The target is a RinA-family phage transcriptional regulator from Lactobacillales.

Target sequence: MADNIDHLLTDYFTGKLDVDIKMRKLELSYHSNDDENIGGGRMQNNVVRGAEITMQKLDDDYMLMRLTYIKEVIGMMFDTQTETVQKIIQERYGRKKSWLAVSMIVHIDERSARERRDEFKALIKSPLEAV

Starting minibinder sequence: MERELRRLSRRIDAAAKEPHPKKAILTIRFLMGHAEYLVRRAERLIRVTGGEARREAIRARREAIASGRRLRVLLREAQRRLAAQ

In silico complex, binder last:
Amino acid sequence: MADNIDHLLTDYFTGKLDVDIKMRKLELSYHSNDDENIGGGRMQNNVVRGAEITMQKLDDDYMLMRLTYIKEVIGMMFDTQTETVQKIIQERYGRKKSWLAVSMIVHIDERSARERRDEFKALIKSPLEAV
Amino acid sequence: MERELRRLSRRIDAAAKEPHPKKAILTIRFLMGHAEYLVRRAERLIRVTGGEARREAIRARREAIASGRRLRVLLREAQRRLAAQ
Repeated sequence: MADNIDHLLTDYFTGKLDVDIKMRKLELSYHSNDDENIGGGRMQNNVVRGAEITMQKLDDDYMLMRLTYIKEVIGMMFDTQTETVQKIIQERYGRKKSWLAVSMIVHIDERSARERRDEFKALIKSPLEAV
Repeated sequence: MERELRRLSRRIDAAAKEPHPKKAILTIRFLMGHAEYLVRRAERLIRVTGGEARREAIRARREAIASGRRLRVLLREAQRRLAAQ
């Protein structure tokens, strides 16, 4: 459980989450052939094929919504934090610095920096458990 | 589908108790999307299954729709709480 939140934070602060969101948008655009078929392609959505395409689009839409929600939760709560806590989180997750390196960057001992990181994780735990 | 619907129900209960209106609104909107996804997924299962599996899908669709209705009520309540701040 704690590992999952660390994974999501890493994805957010390394930029992987933004890449994943962009890729899902491209996949939805690439596979969204309903608008391209309006002129005469409705027959190409026969019962079986149409149901298959609709479910894939539905799954892709849900996956995009889930990623977007994760980004919004982390971003909203991160923005409420002090500059010091923001720097701790960015260096730990975005640049994958050791706790020693983080402590040197923010001028706070390792234990205290880790405690502030843990407080931020607790803040986002409930809304992220919804996913 | 049954496990997903139980999990959804628990998440709805938690969102109803969220004291922070902005968090509640964000979570409720996500859960509304999840409920709609489950409705559509159940509708697909109804079309492609029969027998007990189909009956389970029909019950799942009904439950997901009920969850969506409950979430719309909770959304309005959370929005009223935010406006009152």

However plausible they seem, the structures and binding effects described here are all computed predictions, not measurements.

## Design 1: R41E

Each design is built on and compared with the best so far, called the reference, which is initially the starting binder. Arg41, on the binder's second helix, rests against the target's Met55. What does R41E do?

Prediction: The mutation is predicted to diminish binding sharply, leaving no reliable bound arrangement. Glutamate shortens the side chain and reverses its charge, and either change could be responsible.

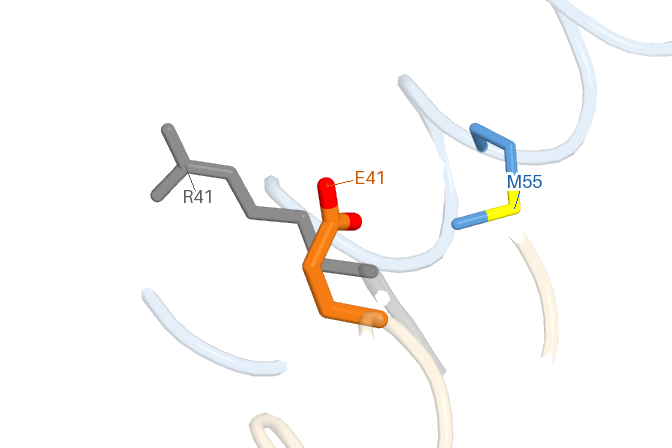
R41E beside target Met55, with the old side chain in gray, the new one in orange and the target in blue. Only one of the repeated predictions is pictured each time, with dashes for its possible hydrogen bonds; the text goes by what most predictions agree on, which may be fewer bonds.

## Design 2: R41H

How does R41H fare at the same contact with target Met55?

Prediction: Predicted affinity falls steeply, and the binder's placement is uncertain. Histidine is mostly neutral, so the loss does not require a negative charge. Arginine's reach, its positive charge or both probably matter.

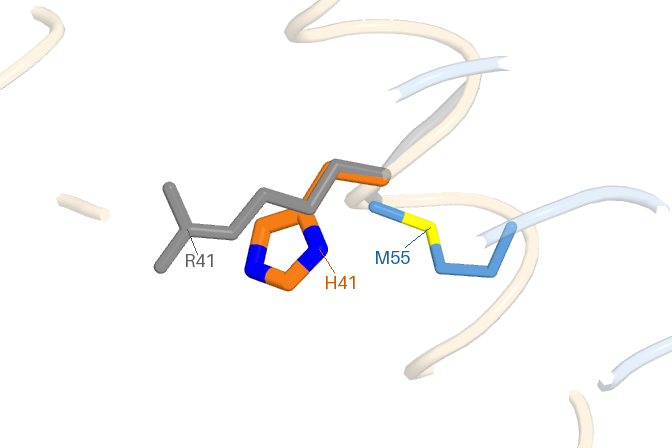
R41H near target Met55, overlaid on the reference pose.

## Design 3: L26Y+F30A

Binder Leu26 touches the target's Tyr69, Glu72, Val73 and Met76. One turn along the second helix, Phe30 nestles among target Tyr62, Met65, Arg66, Tyr69, Ala130 and Val131. What follows from L26Y+F30A?

Prediction: This design comes out far behind in the prediction, with no dependable docking. Tyrosine may crowd one site while alanine empties the other, but their effects cannot be separated.

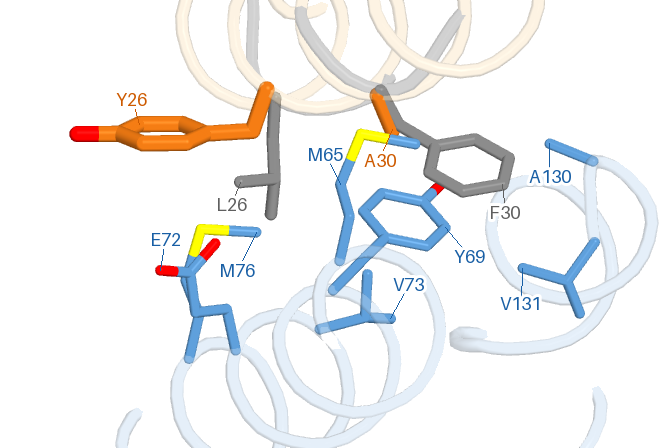
L26Y+F30A overlaid on the reference pose, near target Met65, Tyr69, Val73 and Met76.

## Design 4: F30V

The binder's Phe30 ring bridges the target helix bearing Tyr62 and Tyr69 and the target's C-terminal end. What is the effect of F30V alone?

Prediction: The result is a large predicted loss, and the complex is poorly defined. Valine is hydrophobic too, but probably too short to span those surfaces.

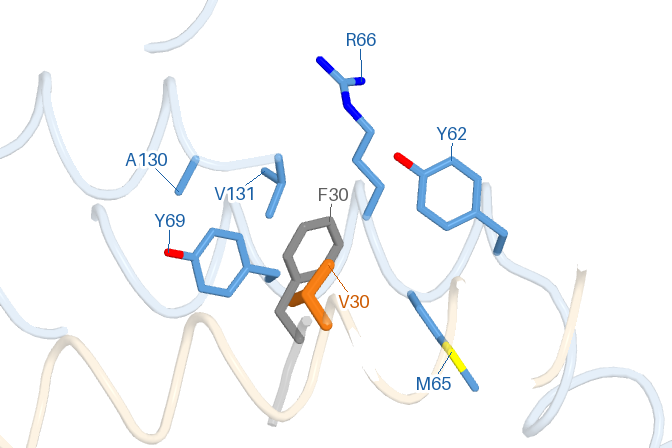
F30V among target Tyr62, Met65, Arg66, Tyr69, Ala130 and Val131.

## Design 5: R40F

Arg40, on the binder's second helix, lies against target Leu58. What happens with R40F?

Prediction: The design is much less likely to bind, by the model, and finds no convincing position. Although phenylalanine generally pairs well with leucine, this spot may prefer a flexible chain whose charged tip can stay in water.

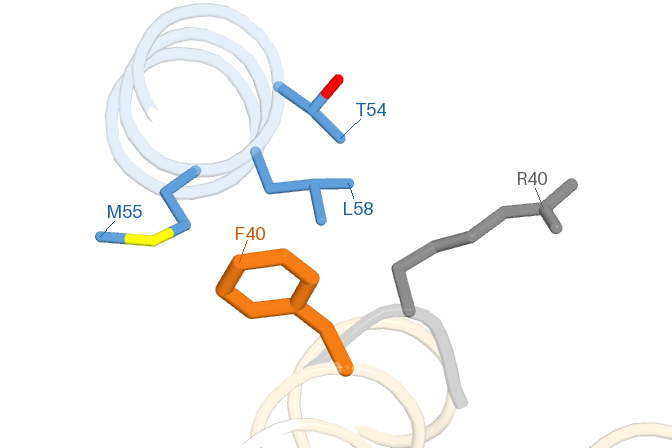
R40F with target Thr54, Met55 and Leu58.

## Design 6: K22P

Lys22, at the start of the binder's second helix, makes no consistent contact with the target. Does K22P matter?

Prediction: K22P is predicted to boost binding, and this design becomes the reference. Pro22 only grazes target Met76, which hardly explains the gain. Proline often suits the first turn of a helix, so it may steady the binder's own backbone.

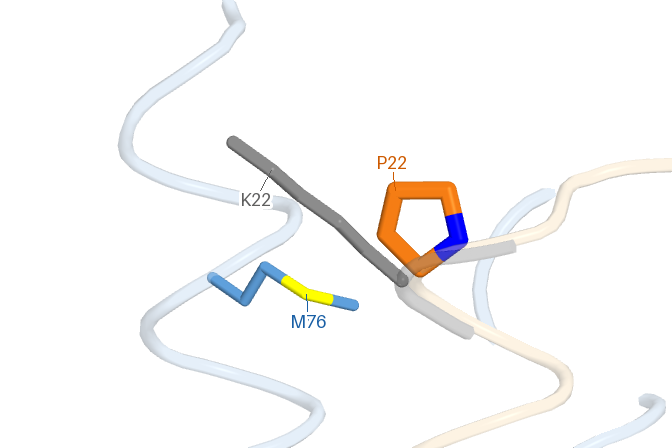
K22P next to target Met76.

## Design 7: F30L+H34N

Binder Phe30 fills the hollow between target Tyr62, Tyr69 and Val131, while binder His34, a turn away, also leans on Tyr62. What does F30L+H34N bring?

Prediction: Predicted affinity drops a long way, and no trustworthy complex emerges. Losing both rings plausibly removes flat surfaces that fit against the target's tyrosines, though neither mutation can be blamed individually.

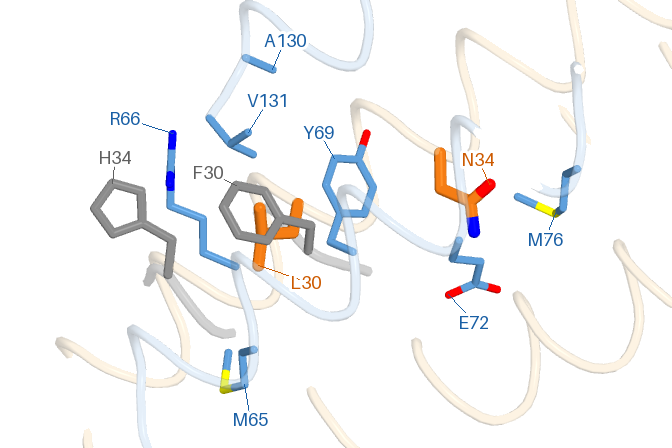
F30L+H34N with target residues including Met65, Arg66, Tyr69 and Val131.

## Design 8: L26F+R40G

Binder Leu26 sits against the target helix around Val73, and binder Arg40 covers target Leu58. How does L26F+R40G compare?

Prediction: The pair brings a heavy predicted loss, with the binding geometry unresolved. Phenylalanine may be too bulky at 26, while glycine removes a side chain and tends to loosen helices. Either could suffice.

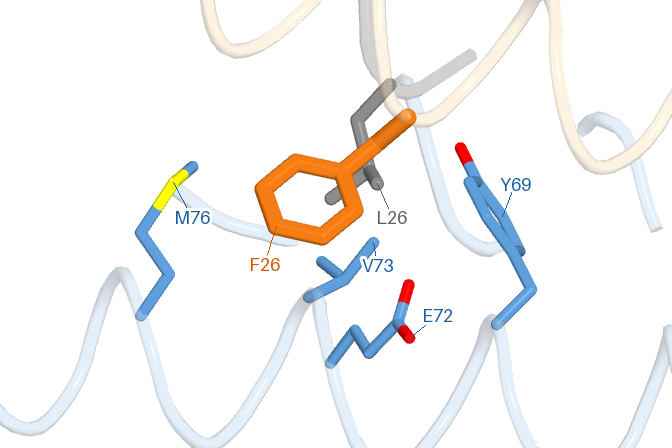
The L26F mutation against target Tyr69, Glu72, Val73 and Met76.

## Design 9: F30Y+R47A

Binder Phe30 is surrounded by target residues including Tyr62 and Tyr69, whereas Arg47, far along the binder's second helix, has no regular partner. What comes of F30Y+R47A?

Prediction: The design falls behind in the prediction. Tyr30 keeps the ring's contacts and adds a hydrogen bond to target Tyr62, while Ala47 stays out of the interface. Burying the hydroxyl may cost more than the new bond repays.

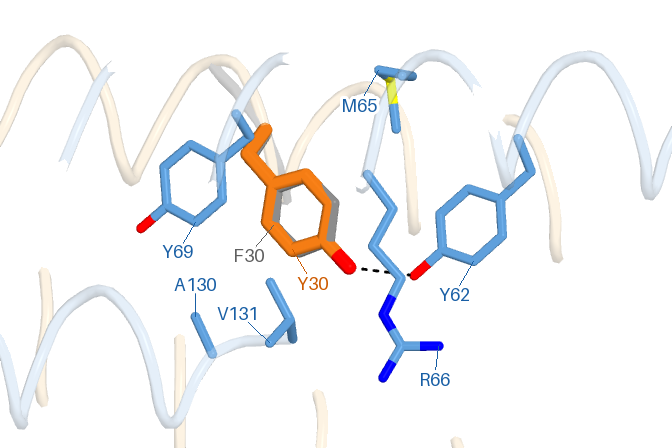
The F30Y mutation amid target Tyr62, Met65, Arg66, Tyr69, Ala130 and Val131.

## Design 10: V48L

Val48, near the end of the binder's second helix, just brushes target Ala51. What does V48L change?

Prediction: Predicted affinity holds about level, so the reference keeps valine. Leu48 reaches target Ala51 and Met55, and binder Arg41 gains a salt bridge to target Asp59. These contacts may be too exposed to add much.

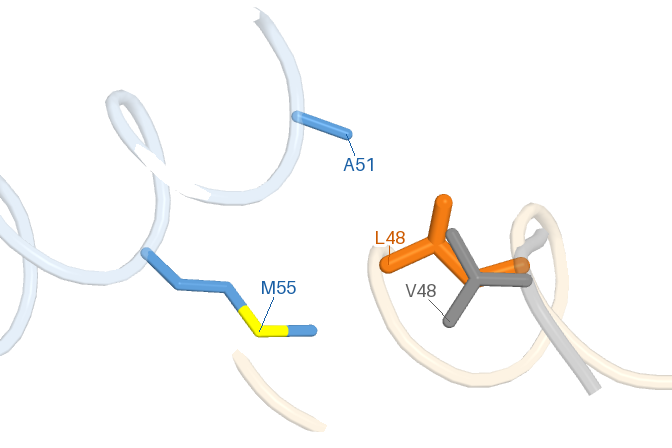
V48L beside target Ala51 and Met55.

## Design 11: F30K+R44I

In the reference, binder Arg44 hydrogen-bonds to target Thr54 and lies along Thr54 and Met55. Binder Phe30 occupies its hollow by target Tyr69. What is expected of F30K+R44I?

Prediction: Together they are predicted to diminish binding greatly, and the binder has no clear seat. Lysine would put a charge in largely nonpolar surroundings, and isoleucine's side chain cannot hydrogen-bond. Both may contribute.

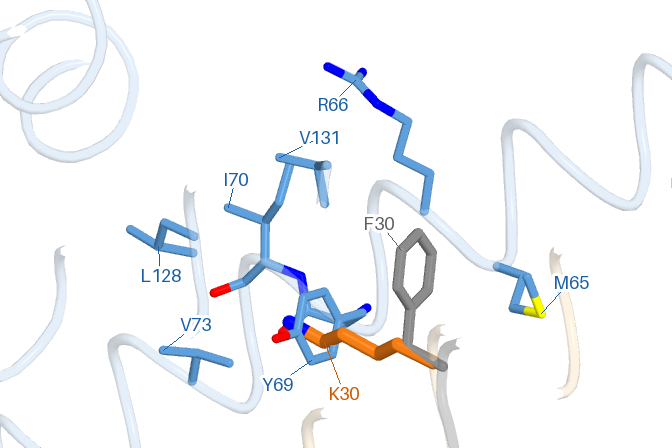
F30K overlaid on the reference pose, near target Met65, Arg66, Tyr69 and Val131.

## Design 12: F30V+G33N

Binder Gly33 lightly touches target Met65, which also lines the site of binder Phe30. Where does F30V+G33N land?

Prediction: It lands far behind in the prediction, without a well-defined complex. F30V alone is already a large predicted loss in design 4. Asparagine does not rescue it, and its own effect remains unknown.

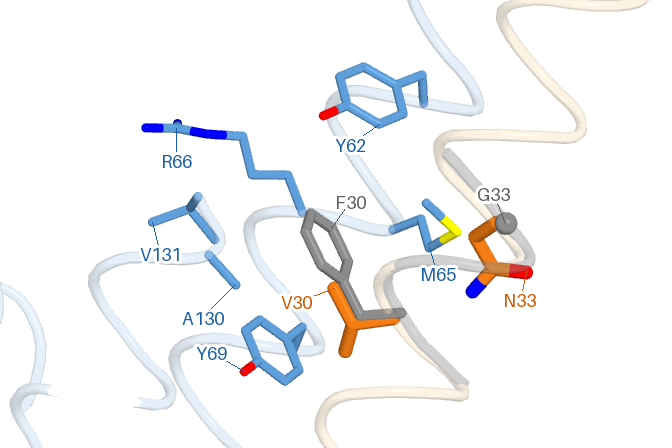
F30V+G33N overlaid on the reference pose, near target Tyr62, Met65 and Tyr69.

## Design 13: Y37A

Tyr37, midway along the binder's second helix, contacts target Leu58, Asp59 and Tyr62 and hydrogen-bonds to Asp59. What does Y37A do?

Prediction: Predicted affinity falls sharply. The binder shifts, bringing Ala37 against target Asp60. Binder Arg11 trades its contacts with target Glu129 and its packing against Ala130 for hydrogen bonds to Tyr62 and the Ala130 backbone, while binder Glu18 bonds to target Ser126. Tyr37 therefore seems to hold the helix in register.

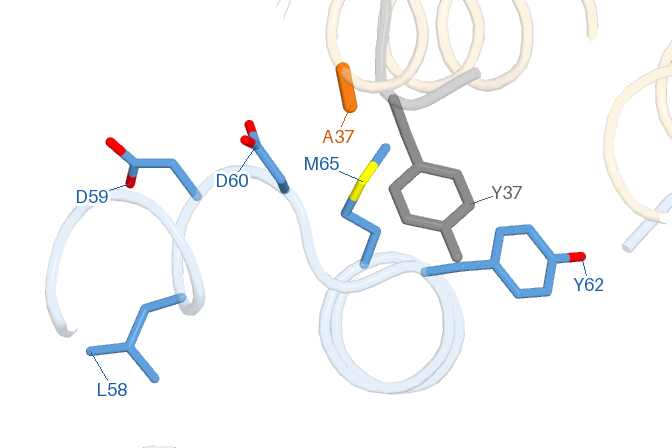
Y37A with target Leu58, Asp59, Asp60, Tyr62 and Met65.

## Design 14: F30Y

Binder Phe30 lies between the target's Tyr62 helix and its C-terminus. How does F30Y behave without R47A?

Prediction: By the model, this design is far less likely to bind. Tyr30 again keeps the packing and hydrogen-bonds to target Tyr62, so the contacts alone do not explain the loss, though a buried hydroxyl might. The milder result in design 9 suggests that R47A offsets some of the cost.

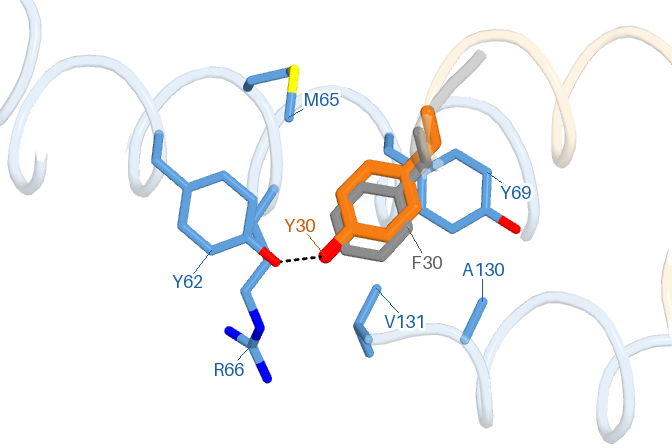
F30Y surrounded by target Tyr62, Met65, Arg66, Tyr69, Ala130 and Val131.

## Design 15: H34Y

Binder His34 rests on target Tyr62. What is the outcome of H34Y?

Prediction: A large predicted loss follows, and the binder cannot be placed reliably. The bigger ring may be hard to accommodate in this particular reference, but there are no dependable contacts to confirm that.

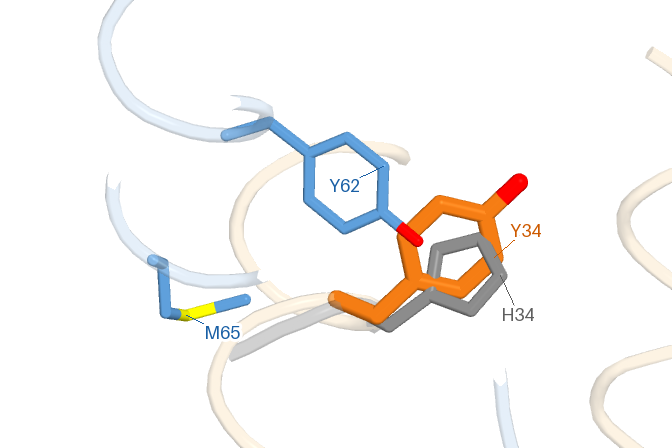
H34Y overlaid on the reference pose, beside target Tyr62 and Met65.

## Design 16: K23L

Lys23, early in the binder's second helix, touches target Met76, Met77 and Pro127 and hydrogen-bonds to the backbone of Leu123. How does K23L fare?

Prediction: Predicted affinity rises strongly, and K23L joins K22P in the reference. Leu23 gives up the hydrogen bond but keeps the other contacts and adds target Val73. Binder His20, Pro22 and Thr27 also settle against target Met77, Met76 and Tyr69, respectively. Leucine probably suits this greasy patch better than a charged lysine, letting the whole helix end sit closer.

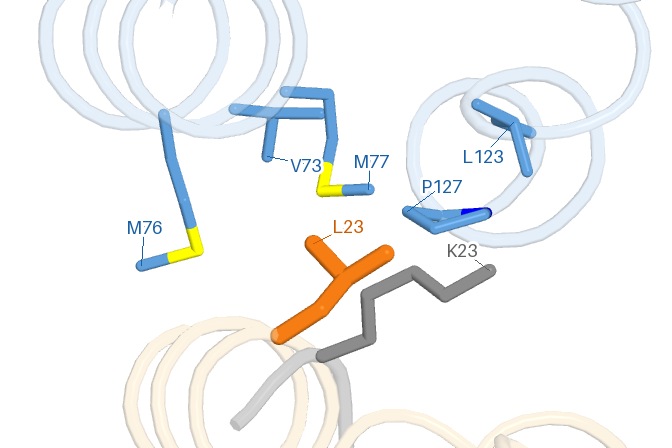
K23L among target Val73, Met76, Met77, Leu123 and Pro127.

## Design 17: H34Y with Leu23

Binder His34 still meets target Tyr62 in the new reference. What does H34Y do here?

Prediction: The design comes out roughly even in the prediction and is not carried forward. Tyr34 keeps the Tyr62 contact, while binder Tyr37 loses its packing against target Asp59. The contrast with design 15 suggests that Leu23 anchors the binder well enough to tolerate the mutation.

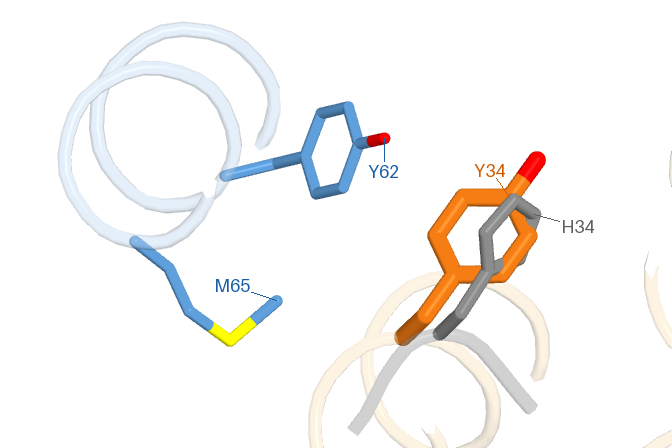
H34Y next to target Tyr62 and Met65.

## Design 18: L23V

Binder Leu23 spans target Val73, Met76, Met77 and Pro127. What results from L23V?

Prediction: This mutation is predicted to diminish binding severely. Val23 retains target Met77 and Pro127 but misses Val73 and Met76. The patch appears to need reach as well as hydrophobicity.

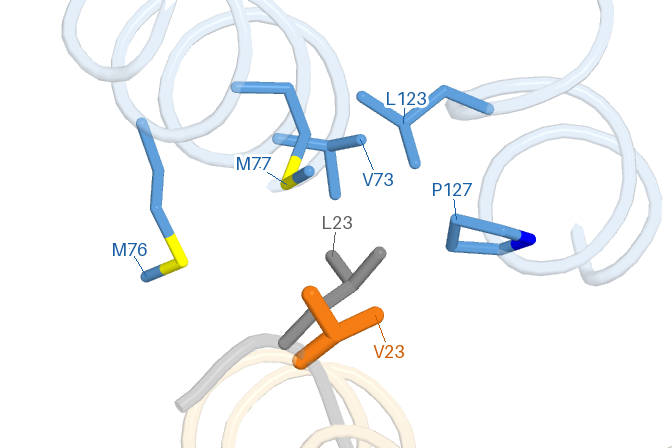
L23V with target Val73, Met76, Met77, Leu123 and Pro127.

## Design 19: R7H+H34F

Arg7, on the binder's first helix, has no lasting target contact in the reference, and binder His34 lies on target Tyr62. How does R7H+H34F compare?

Prediction: The pair yields a predicted gain and is kept. His7 touches target Ala130 and hydrogen-bonds to its backbone, and Phe34 maintains the contact with target Tyr62. Binder Arg11 loses its bond to the backbone of target Glu129. The benefit could come from the new Ala130 contact, a more hydrophobic ring at 34, or both.

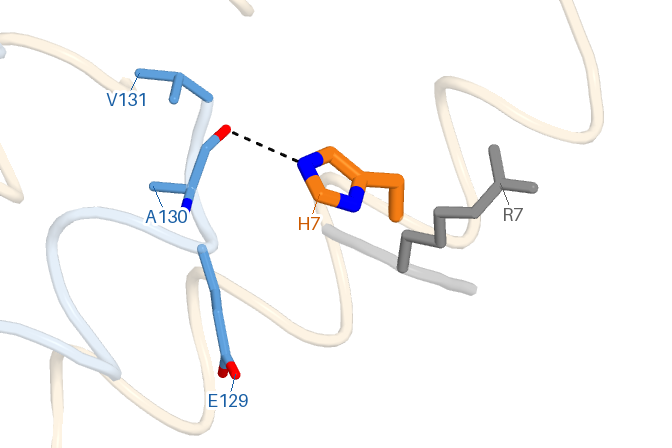
The R7H mutation near target Glu129, Ala130 and Val131.

## What the predictions favor

Design 19, carrying R7H+K22P+K23L+H34F, is the best overall. It comes out far ahead of the starting binder in the prediction, with a confidently modelled interface.

Final sequence: MERELRHLSRRIDAAAKEPHPPLAILTIRFLMGFAEYLVRRAERLIRVTGGEARREAIRARREAIASGRRLRVLLREAQRRLAAQ

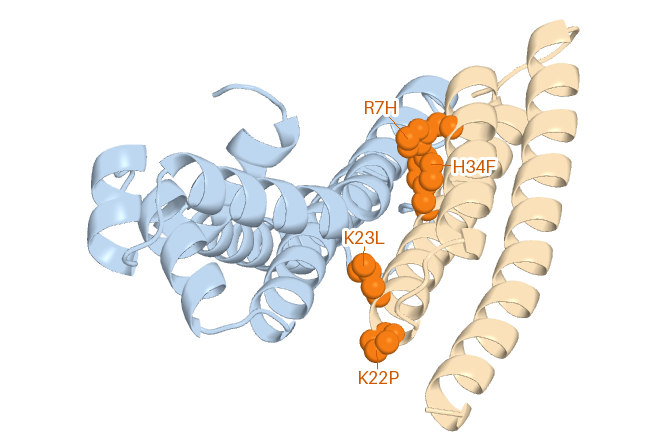
The final complex, with the target in pale blue, the binder in pale orange and side chains that differ from the start as orange spheres.

The predictions favor a binder whose second helix lays a largely hydrophobic face along the target. At one end, Leu23 supplies a nonpolar side chain long enough to reach target Val73 and Met76, with Pro22 starting the helix and Leu26 packed alongside. In the middle, Phe30 provides a plain aromatic ring, and Tyr37 combines packing with a hydrogen bond to target Asp59. Once Leu23 is present, position 34 accepts histidine, tyrosine or phenylalanine against target Tyr62.

Farther along, arginines at binder positions 40 and 41 are preferred to the replacements tried, even though Arg41 is not among the final contacts. Binder Arg44 and Leu45 cover target Met55. From the first helix, His7 and Arg11 hold the target's C-terminal region through backbone hydrogen bonds and a salt bridge from Arg11 to target Glu129.

The predictions argue against shrinking Phe30 or making it polar, removing the Tyr37 ring, and putting lysine or valine at 23. Larger rings at 26 also look risky, though they appear only alongside other mutations. Close nonpolar fit at the central sites seems to matter more for predicted binding than an extra hydrogen bond there or added contact at the rim.